# Designing a minibinder for a SprT-like protein

The binder covers a stretch near the N-terminus of a SprT-like domain-containing protein from Gemmatimonadota. This surface is mostly helical and mixes hydrophobic side chains with glutamines and a few charged residues.

Target sequence: MIRKFLEDPQGWAQEALLRAQSERRRIHGIDVWLINDRQFATSDELFDRVAAALQLVTEYAPWRLNAMRRDFSRIFMQRQDGVRALFDQMRNCSLDTYFVATFAAEQVASSIVHEAVHARLRRGGRTVPRDLIAWEERLCRKAELAFGLRLPNGAAVVQRARASLTLSDRDVAPLAGDIELRVRRPRGPVG

The starting design is a helical minibinder of 65 residues: MTRRQRYRRAKQDVLDAYEVFIRNPDSNPKYRRNAEAVARNFEALIARLDELTARLGPEDDDDAD

Predicted structure:
């Protein structure tokens, strides 16, 4: 705490704002924070859904959960258009609340596994060179494939991961978003 | 702790961090290069907390503080 406060007071202050806005739980040894601004489900239900996803990781790939405890600052839930999940500069595994509210626990777990690969590769603030973005993304998809193969109900995870691994460099790493997530949302006034 | 108390504490945390930055602008190379942008970021965080506090209703005030 003191070292981060003195070395990066801006980062400390950003975390303070996030903390003040968030409902917070600790689930399987991981801090899980939520800003439930869109109310796609109750806060308790959103936390329960993340707990179910982490239970799958605990049961079928416990070494991945241990890595998550080390490599994530937290899992953070808020509405984020166009992506299921991302790993950000605060070392959050950030999850879209519509995704958490509406997709199967296997899919949520697979996305957390995906972000954990980013978190491990970006330890110490390491950045991914532009020409290696697609390579890193394929490592994430290989981890999702391996995880899905261990799940009793992992067929959709496996199928999605295999399809992604056949994509070109341009298509495998679309930094702008997840087209599947956009199509599943109703086209309303606010999206 | 009430939501108003949380925002008040967070604002103090941001102000304390801002004071560290003001006193030690050379402690981090990125701050040295972008000091004005970093200061504006602190001011934006404070403004955001003031906005969040202003949105609270009377039901968020209590005497349990």
């Amino acid at each position: 705490m003191i070292r981060k406060f003195l070395e990066d007071p801006q980062g400390w202050a950003q975390e303070a704002l996030l903390r003040a806005q968030s409902e917070r739980r600790r689930i399987h040894g991981i801090d899980v924070w939520l800003i439930n601004d869109r109310q796609f489900a109750t806060s308790d239900e959103l936390f329960d859904r993340v707990a179910a996803a982490l239970q799958l990781v605990t049961e079928y790939a416990p070494w991945r959960l241990n890595a998550m405890r080390r490599d994530f600052s937290r899992i953070f839930m808020q509405r984020q258009d166009g992506v299921r999940a991302l790993f950000d500069q605060m070392r959050n595994c950030s999850l879209d609340t519509y995704f958490v509210a509406t997709f199967a626990a296997e899919q949520v777990a697979s996305s957390i596994v995906h972000e954990a690969v980013h978190a491990r590769l970006r330890r110490g603030g390491r950045t991914v060179p532009r020409d290696l973005i697609a390579w890193e993304e394929r490592l994430c998809r290989k981890a999702e494939l391996a995880f899905g193969l261990r799940l009793p109900n992992g067929a959709a995870v496996v199928q999605r991961a295999r399809a992604s691994l056949t994509l070109s460099d341009r298509d495998v790493a679309p930094l702008a978003g997840d087209i599947e997530l956009r199509v599943r949302r109703p086209r309303g006034p606010v999206g | 702790m009430t939501r108003r108390q949380r925002y008040r504490r967070a604002k103090q945390d941001v102000l304390d961090a801002y004071e560290v930055f003001i006193r030690n602008p050379d402690s981090n190379p990125k701050y040295r290069r972008n000091a004005e942008a970093v200061a504006r970021n602190f001011e934006a965080l404070i403004a955001r907390l003031d906005e969040l506090t202003a949105r609270l209703g009377p039901e968020d005030d209590d005497d349990a503080d």

Every structure and every effect on binding described here is computed, not measured.

## 1. L45M

The binder's Leu45, in helix 3, rests against the target's Ala13, Gln14 and Leu17. Does L45M help or hurt?

It is predicted to help, and the variant becomes the running best. Met45 touches the same residues, while the binder's Asn41 gains a hydrogen bond to target Gln10. The flexible, unbranched methionine may settle more comfortably against this helix.

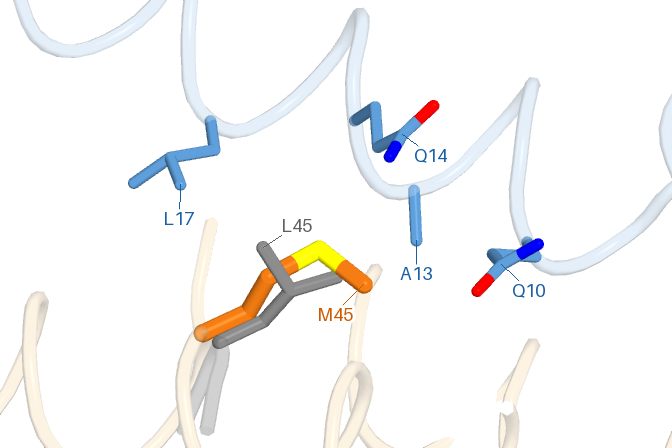
L45M beside target Gln10, Ala13, Gln14 and Leu17, with the old side chain gray, the new one orange and target residues blue. Here and below, any dashes link polar atoms that lie close in one sampled model; some don't hold up in repeat predictions, and the text doesn't count them.

## 2. S27L, Y31Q and M45A

The binder's Ser27 grazes target Leu6, and its Met45 covers target Ala13, Gln14 and Leu17. Its Tyr31 lies against target Pro9 and Gln10, hydrogen-bonding to Asp8 and the Gln10 backbone. With S27L, Y31Q and M45A, is binding tightened or loosened?

Greatly loosened, by the look of the prediction, so the running best stands. The binder can no longer be placed reliably. Losing both the aromatic ring and the methionine's bulk is a plausible cause.

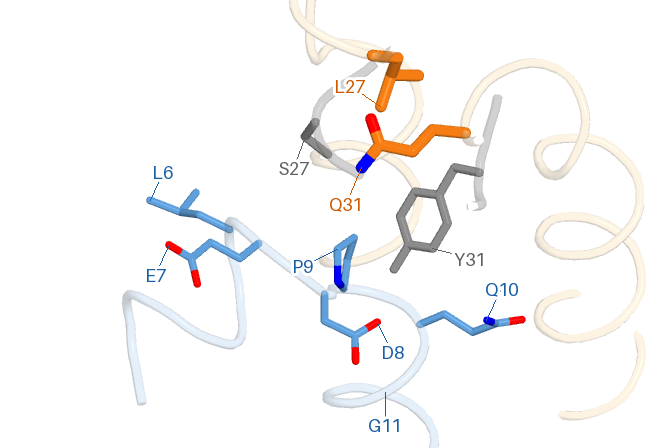
Y31Q and S27L, overlaid on the earlier pose, near target Leu6 through Gly11.

## 3. R6F, Y7R and V20I

In binder helix 1, Arg6 brushes target Ala20, Tyr7 rests on it, and Val20 meets target Phe5, Leu6 and Pro9. Would R6F, Y7R and V20I improve, impair or maintain binding?

They likely impair it severely, according to the prediction, and are dropped. No dependable arrangement of the complex emerges. The mutations may disturb both ends of the helix's contact surface, but their effects cannot be separated.

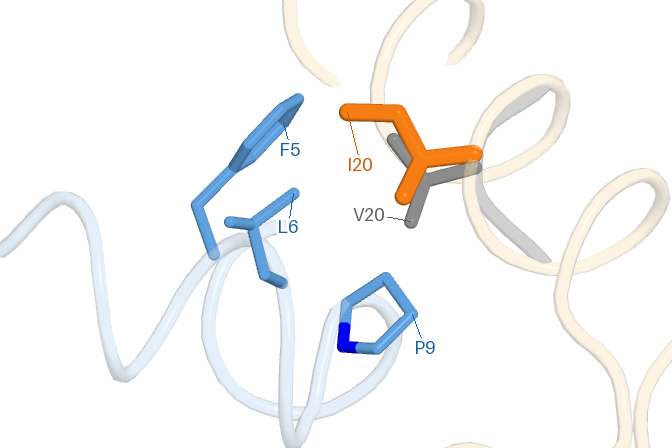
V20I, overlaid on the earlier pose, with target Phe5, Leu6 and Pro9.

## 4. D13E

The binder's Asp13 touches target Trp12. Does D13E help or hurt?

Neither, as modelled, and the running best keeps its aspartate. Glutamate carries the same charge on a longer chain and touches target Ala16 instead, apparently an even trade.

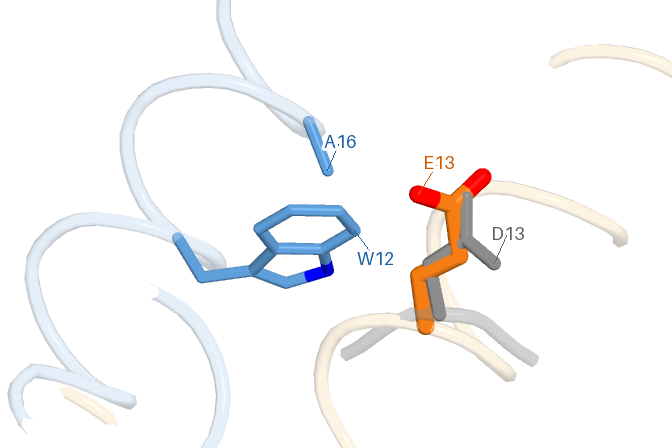
D13E with target Trp12 and Ala16.

## 5. Y31W

The binder's Tyr31 sits against target Pro9 and Gln10 and hydrogen-bonds to Asp8 and the Gln10 backbone. With Y31W, is binding tightened or loosened?

Sharply loosened, the prediction suggests, so tyrosine stays. Tryptophan keeps only the Pro9 contact, and the binder's Asn28 and Asn41 also lose their hydrogen bonds to the target's Glu7 backbone and Gln10. An aromatic ring seems insufficient here: tyrosine's size and hydroxyl probably suit this polar spot.

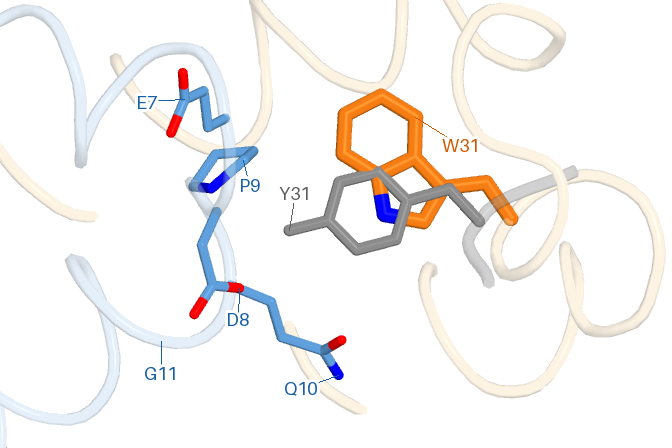
Y31W with target Glu7 through Gly11.

## 6. D13E, A35P and R55S

The binder's Asp13 touches target Trp12, while its Ala35 and Arg55 make no lasting contact. Do D13E, A35P and R55S help or hurt?

They are predicted to help, and all three enter the running best. Glu13 again moves to target Ala16, while Pro35 and Ser55 stay off the interface. Since D13E alone changes little, the contacts do not explain the gain. Proline might steady the start of helix 3, but its effect is not isolated.

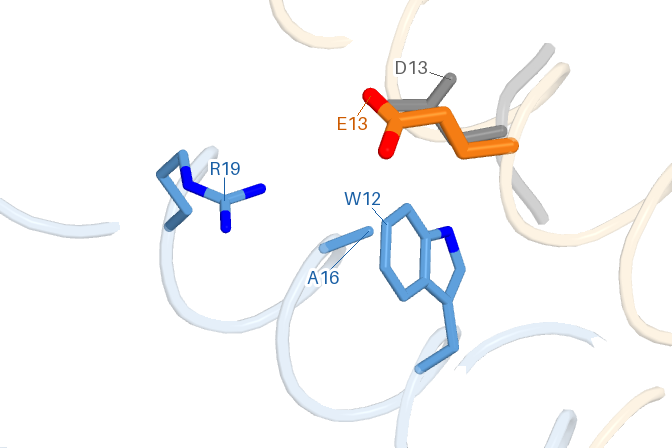
D13E with target Trp12, Ala16 and Arg19.

## 7. R6L, E13A and V38A

The binder's Arg6 skims target Ala20, its Glu13 meets target Ala16, and its Val38 leans on target Gln10. Would R6L, E13A and V38A improve, impair or maintain binding?

They are expected to impair it greatly and are discarded. The binder's placement becomes uncertain, perhaps because the two alanines are too short to preserve the earlier packing.

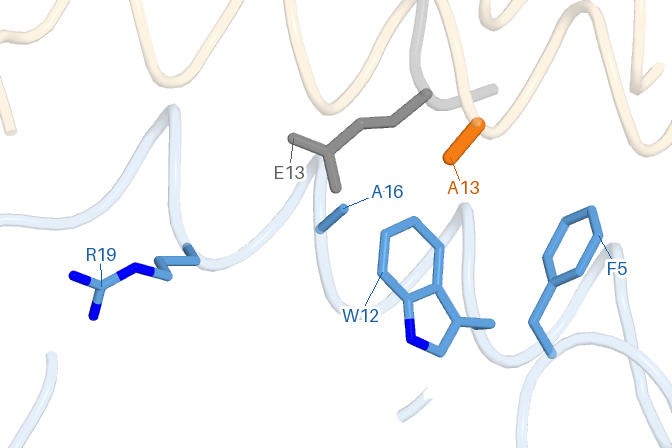
E13A with target Phe5, Trp12, Ala16 and Arg19.

## 8. A17L, V38S and M45T

The binder's Ala17 nestles against target Phe5 and Pro9, its Val38 against Gln10, and its Met45 against Ala13, Gln14 and Leu17. Do A17L, V38S and M45T help or hurt?

They hurt predicted binding badly and are not kept. The new leucine meets target Phe5 and Trp12, the serine hardly reaches Gln10, and the threonine hydrogen-bonds to Gln14 and keeps Leu17 but loses Ala13. Contacts also shift along binder helix 1. The new hydrogen bond probably cannot repay the thinner hydrophobic packing.

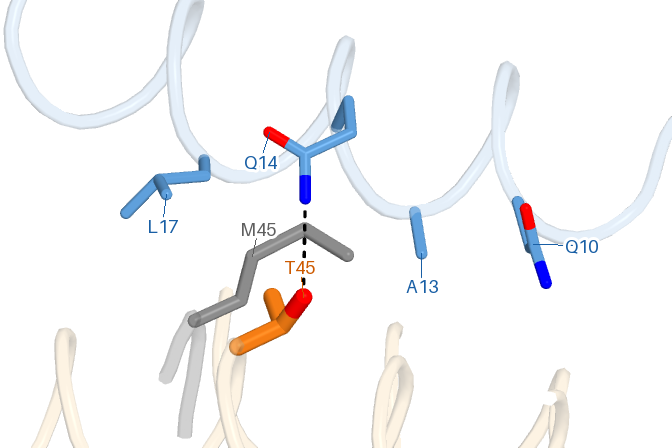
M45T with target Gln10, Ala13, Gln14 and Leu17.

## 9. R6Y, V38T and F42H

The binder's Arg6 grazes target Ala20, its Val38 touches target Gln10, and its Phe42 spans target Pro9, Gln10 and Ala13. With R6Y, V38T and F42H, is binding tightened or loosened?

Much loosened, by the look of the prediction, leaving the running best unchanged. No trustworthy binding geometry is found. Threonine and histidine bring polar groups to the middle of the interface, where burying them may be costly.

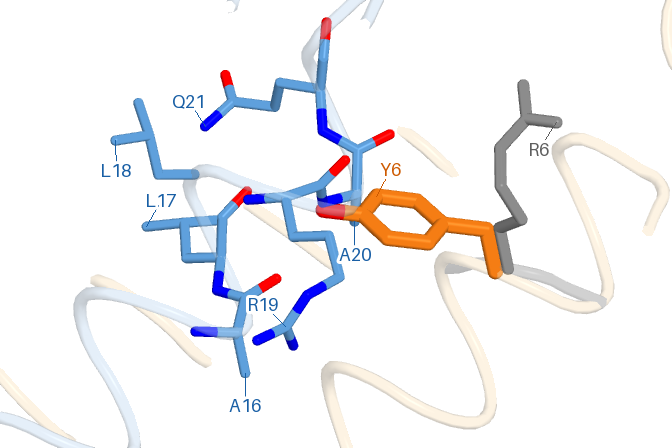
R6Y, overlaid on the earlier pose, near target Ala16 through Gln21.

## 10. E13I, N41Q and M45L

The binder's Glu13 touches target Ala16, its Asn41 hydrogen-bonds to target Gln10, and its Met45 covers target Ala13, Gln14 and Leu17. Would E13I, N41Q and M45L improve, impair or maintain binding?

They likely impair it, as modelled, and are set aside. Ile13 and Leu45 keep the same partners, but Gln41 loses the hydrogen bond and binder Asp16 leaves target Phe5. Undoing the first step probably contributes, and glutamine may be too long to replace asparagine.

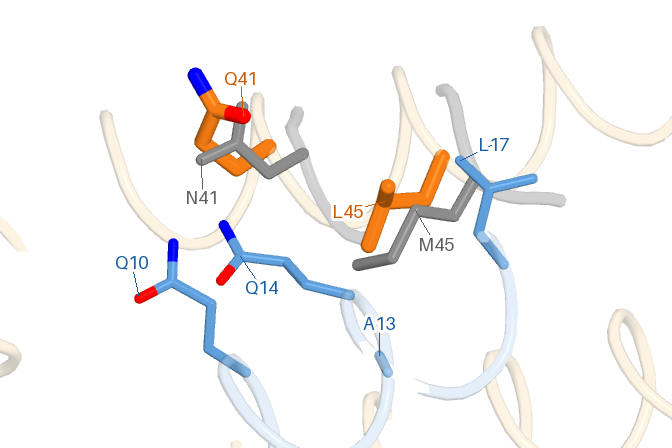
M45L and N41Q with target Gln10, Ala13, Gln14 and Leu17.

## 11. P25L, M45S and L52K

The binder's Pro25 has no regular partner, its Met45 lies on target Ala13, Gln14 and Leu17, and its Leu52 meets target Gln21. Do P25L, M45S and L52K help or hurt?

They are predicted to hurt a great deal and are dropped. Leu25 stays clear and Lys52 still reaches Gln21, but Ser45 only brushes target Leu17. The binder's Asn28 and Tyr31 lose their hydrogen bonds. A gap at position 45, or an altered loop, may unsettle the wider interface.

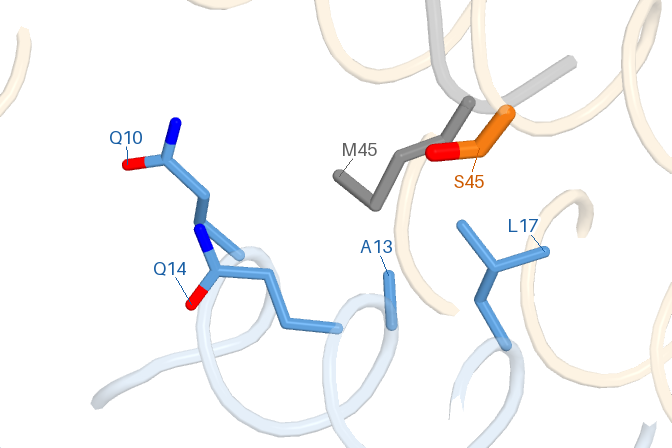
M45S with target Gln10, Ala13, Gln14 and Leu17.

## 12. A17Q

The binder's Ala17 sits against target Phe5 and Pro9. With A17Q, is binding tightened or loosened?

Seemingly neither, in the prediction, so alanine stays. Glutamine touches target Pro9 and Trp12, and binder Phe21 also reaches Pro9, while the binder's Asp16 and Val20 let go of target Phe5 and Leu6, respectively. Gains and losses appear to cancel.

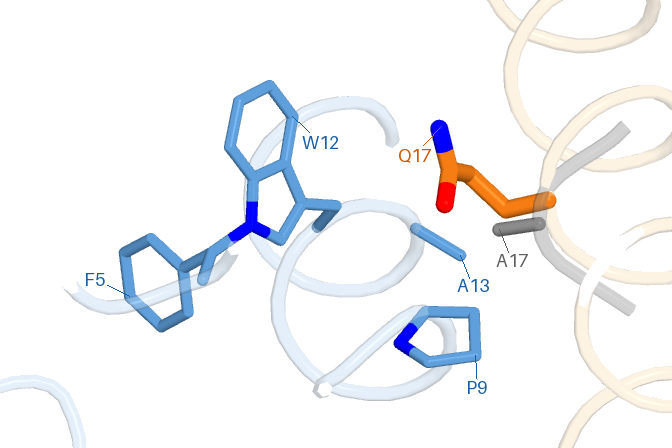
A17Q with target Phe5, Pro9, Trp12 and Ala13.

## 13. E13L, D16G and F42L

The binder's Glu13 meets target Ala16, its Asp16 meets target Phe5, and its Phe42 covers target Pro9, Gln10 and Ala13. Would E13L, D16G and F42L improve, impair or maintain binding?

They are expected to impair it severely, and the running best holds. Leu13 reaches target Trp12 and Ala16, but Gly16 and Leu42 keep only faint contact, and binder Val20 loses target Leu6 and Pro9. Leucine may not fill the ring's space, and glycine may weaken helix 1.

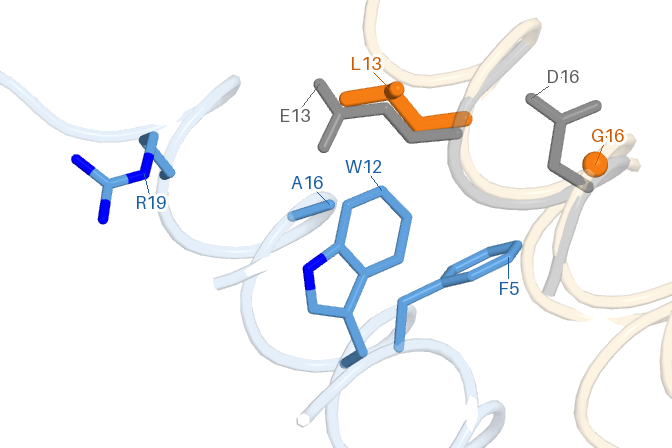
E13L and D16G with target Phe5, Trp12, Ala16 and Arg19.

## 14. Y7L, Y31E and N34D

The binder's Tyr7 rests on target Ala20, its Tyr31 engages target Asp8, Pro9 and Gln10, and its Asn34 has no stable contact. Do Y7L, Y31E and N34D help or hurt?

They hurt modelled binding heavily and are rejected. Leu7 scarcely reaches Ala20, and Glu31 replaces tyrosine's contacts with a negative charge near target Asp8. Binder Arg6 also ends up near target Arg24. Repulsion between like charges probably compounds the lost packing.

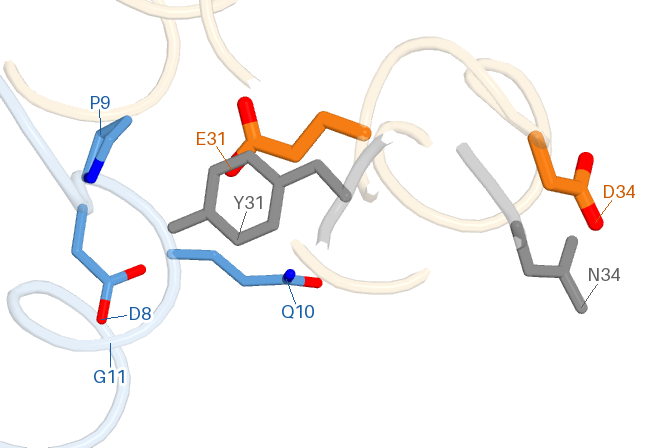
Y31E and N34D with target Asp8 through Gly11.

## 15. N28K

The binder's loop residue Asn28 hydrogen-bonds to the backbone of target Glu7. With N28K, is binding tightened or loosened?

Seemingly neither, as computed, and asparagine remains. Lysine keeps the backbone bond and lies against target Glu7 and Asp8. It forms no salt bridge with these acids, which may be why the added positive charge brings no clear benefit.

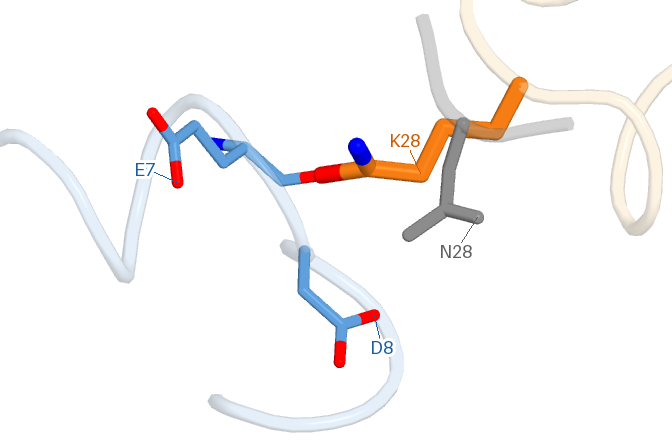
N28K with target Glu7 and Asp8.

## 16. S27T, Y31H and L49F

The binder's Ser27 skims target Leu6, Glu7 and Pro9, its Tyr31 holds target Asp8, Pro9 and Gln10, and its Leu49 touches target Leu17. Would S27T, Y31H and L49F improve, impair or maintain binding?

They likely impair it greatly, according to the prediction, and are not adopted. Phe49 reaches target Leu17 and Ala20, but Thr27 and His31 make no lasting contact, and binder Asn41 loses its hydrogen bond. Histidine is probably too short to do tyrosine's job.

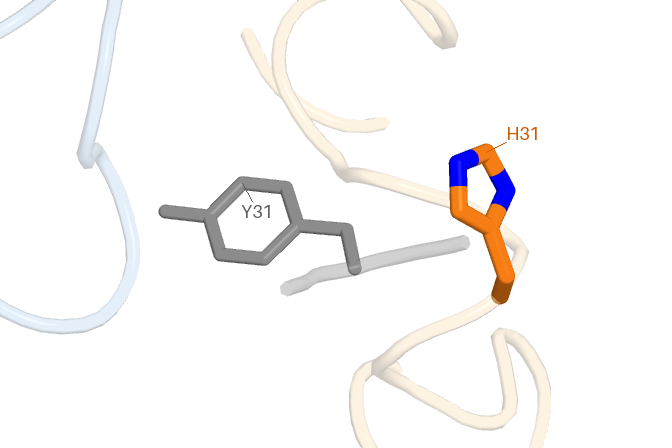
Y31H, with the old binder overlaid on the new pose and no target residues drawn.

## What does this target want from a binder?

The best design carries D13E, A35P, L45M and R55S, and its predicted binding is far better than that of the starting design.

Final sequence: MTRRQRYRRAKQEVLDAYEVFIRNPDSNPKYRRNPEAVARNFEAMIARLDELTASLGPEDDDDAD

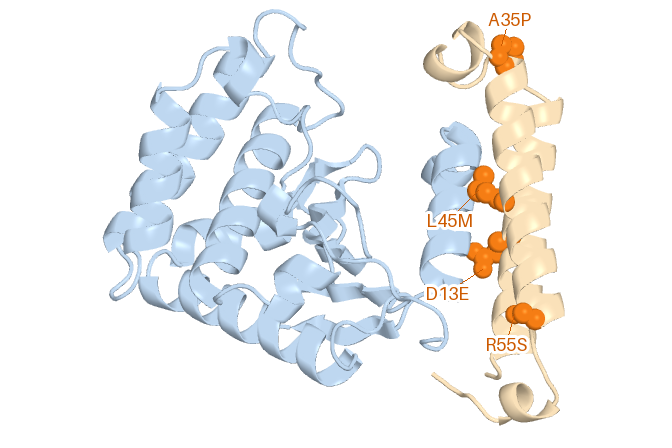
The whole final complex, with the target pale blue, the binder pale orange and side chains that differ from the start as orange spheres.

The predictions favor tyrosine at binder position 31, where it can both cover target Pro9 and hydrogen-bond to Asp8 and the Gln10 backbone. They also favor methionine at 45, against target Ala13, Gln14 and Leu17. Single mutations support both choices.

Evidence from combined mutations is less direct, but favors keeping the binder's aromatic Phe42, hydrophobic Val20 and Val38, and hydrogen-bonding Asn41. The binder's Tyr7, Leu49 and Leu52 extend the packing to target Ala20, Leu17 and Gln21. There is some freedom at binder positions 13, 17 and 28, which tolerate glutamate, glutamine and lysine, respectively.

The predictions argue against replacing Tyr31, especially with an acid beside target Asp8. They also disfavor designs with short side chains at binder position 45, or with smaller or more polar ones at 38 and 42.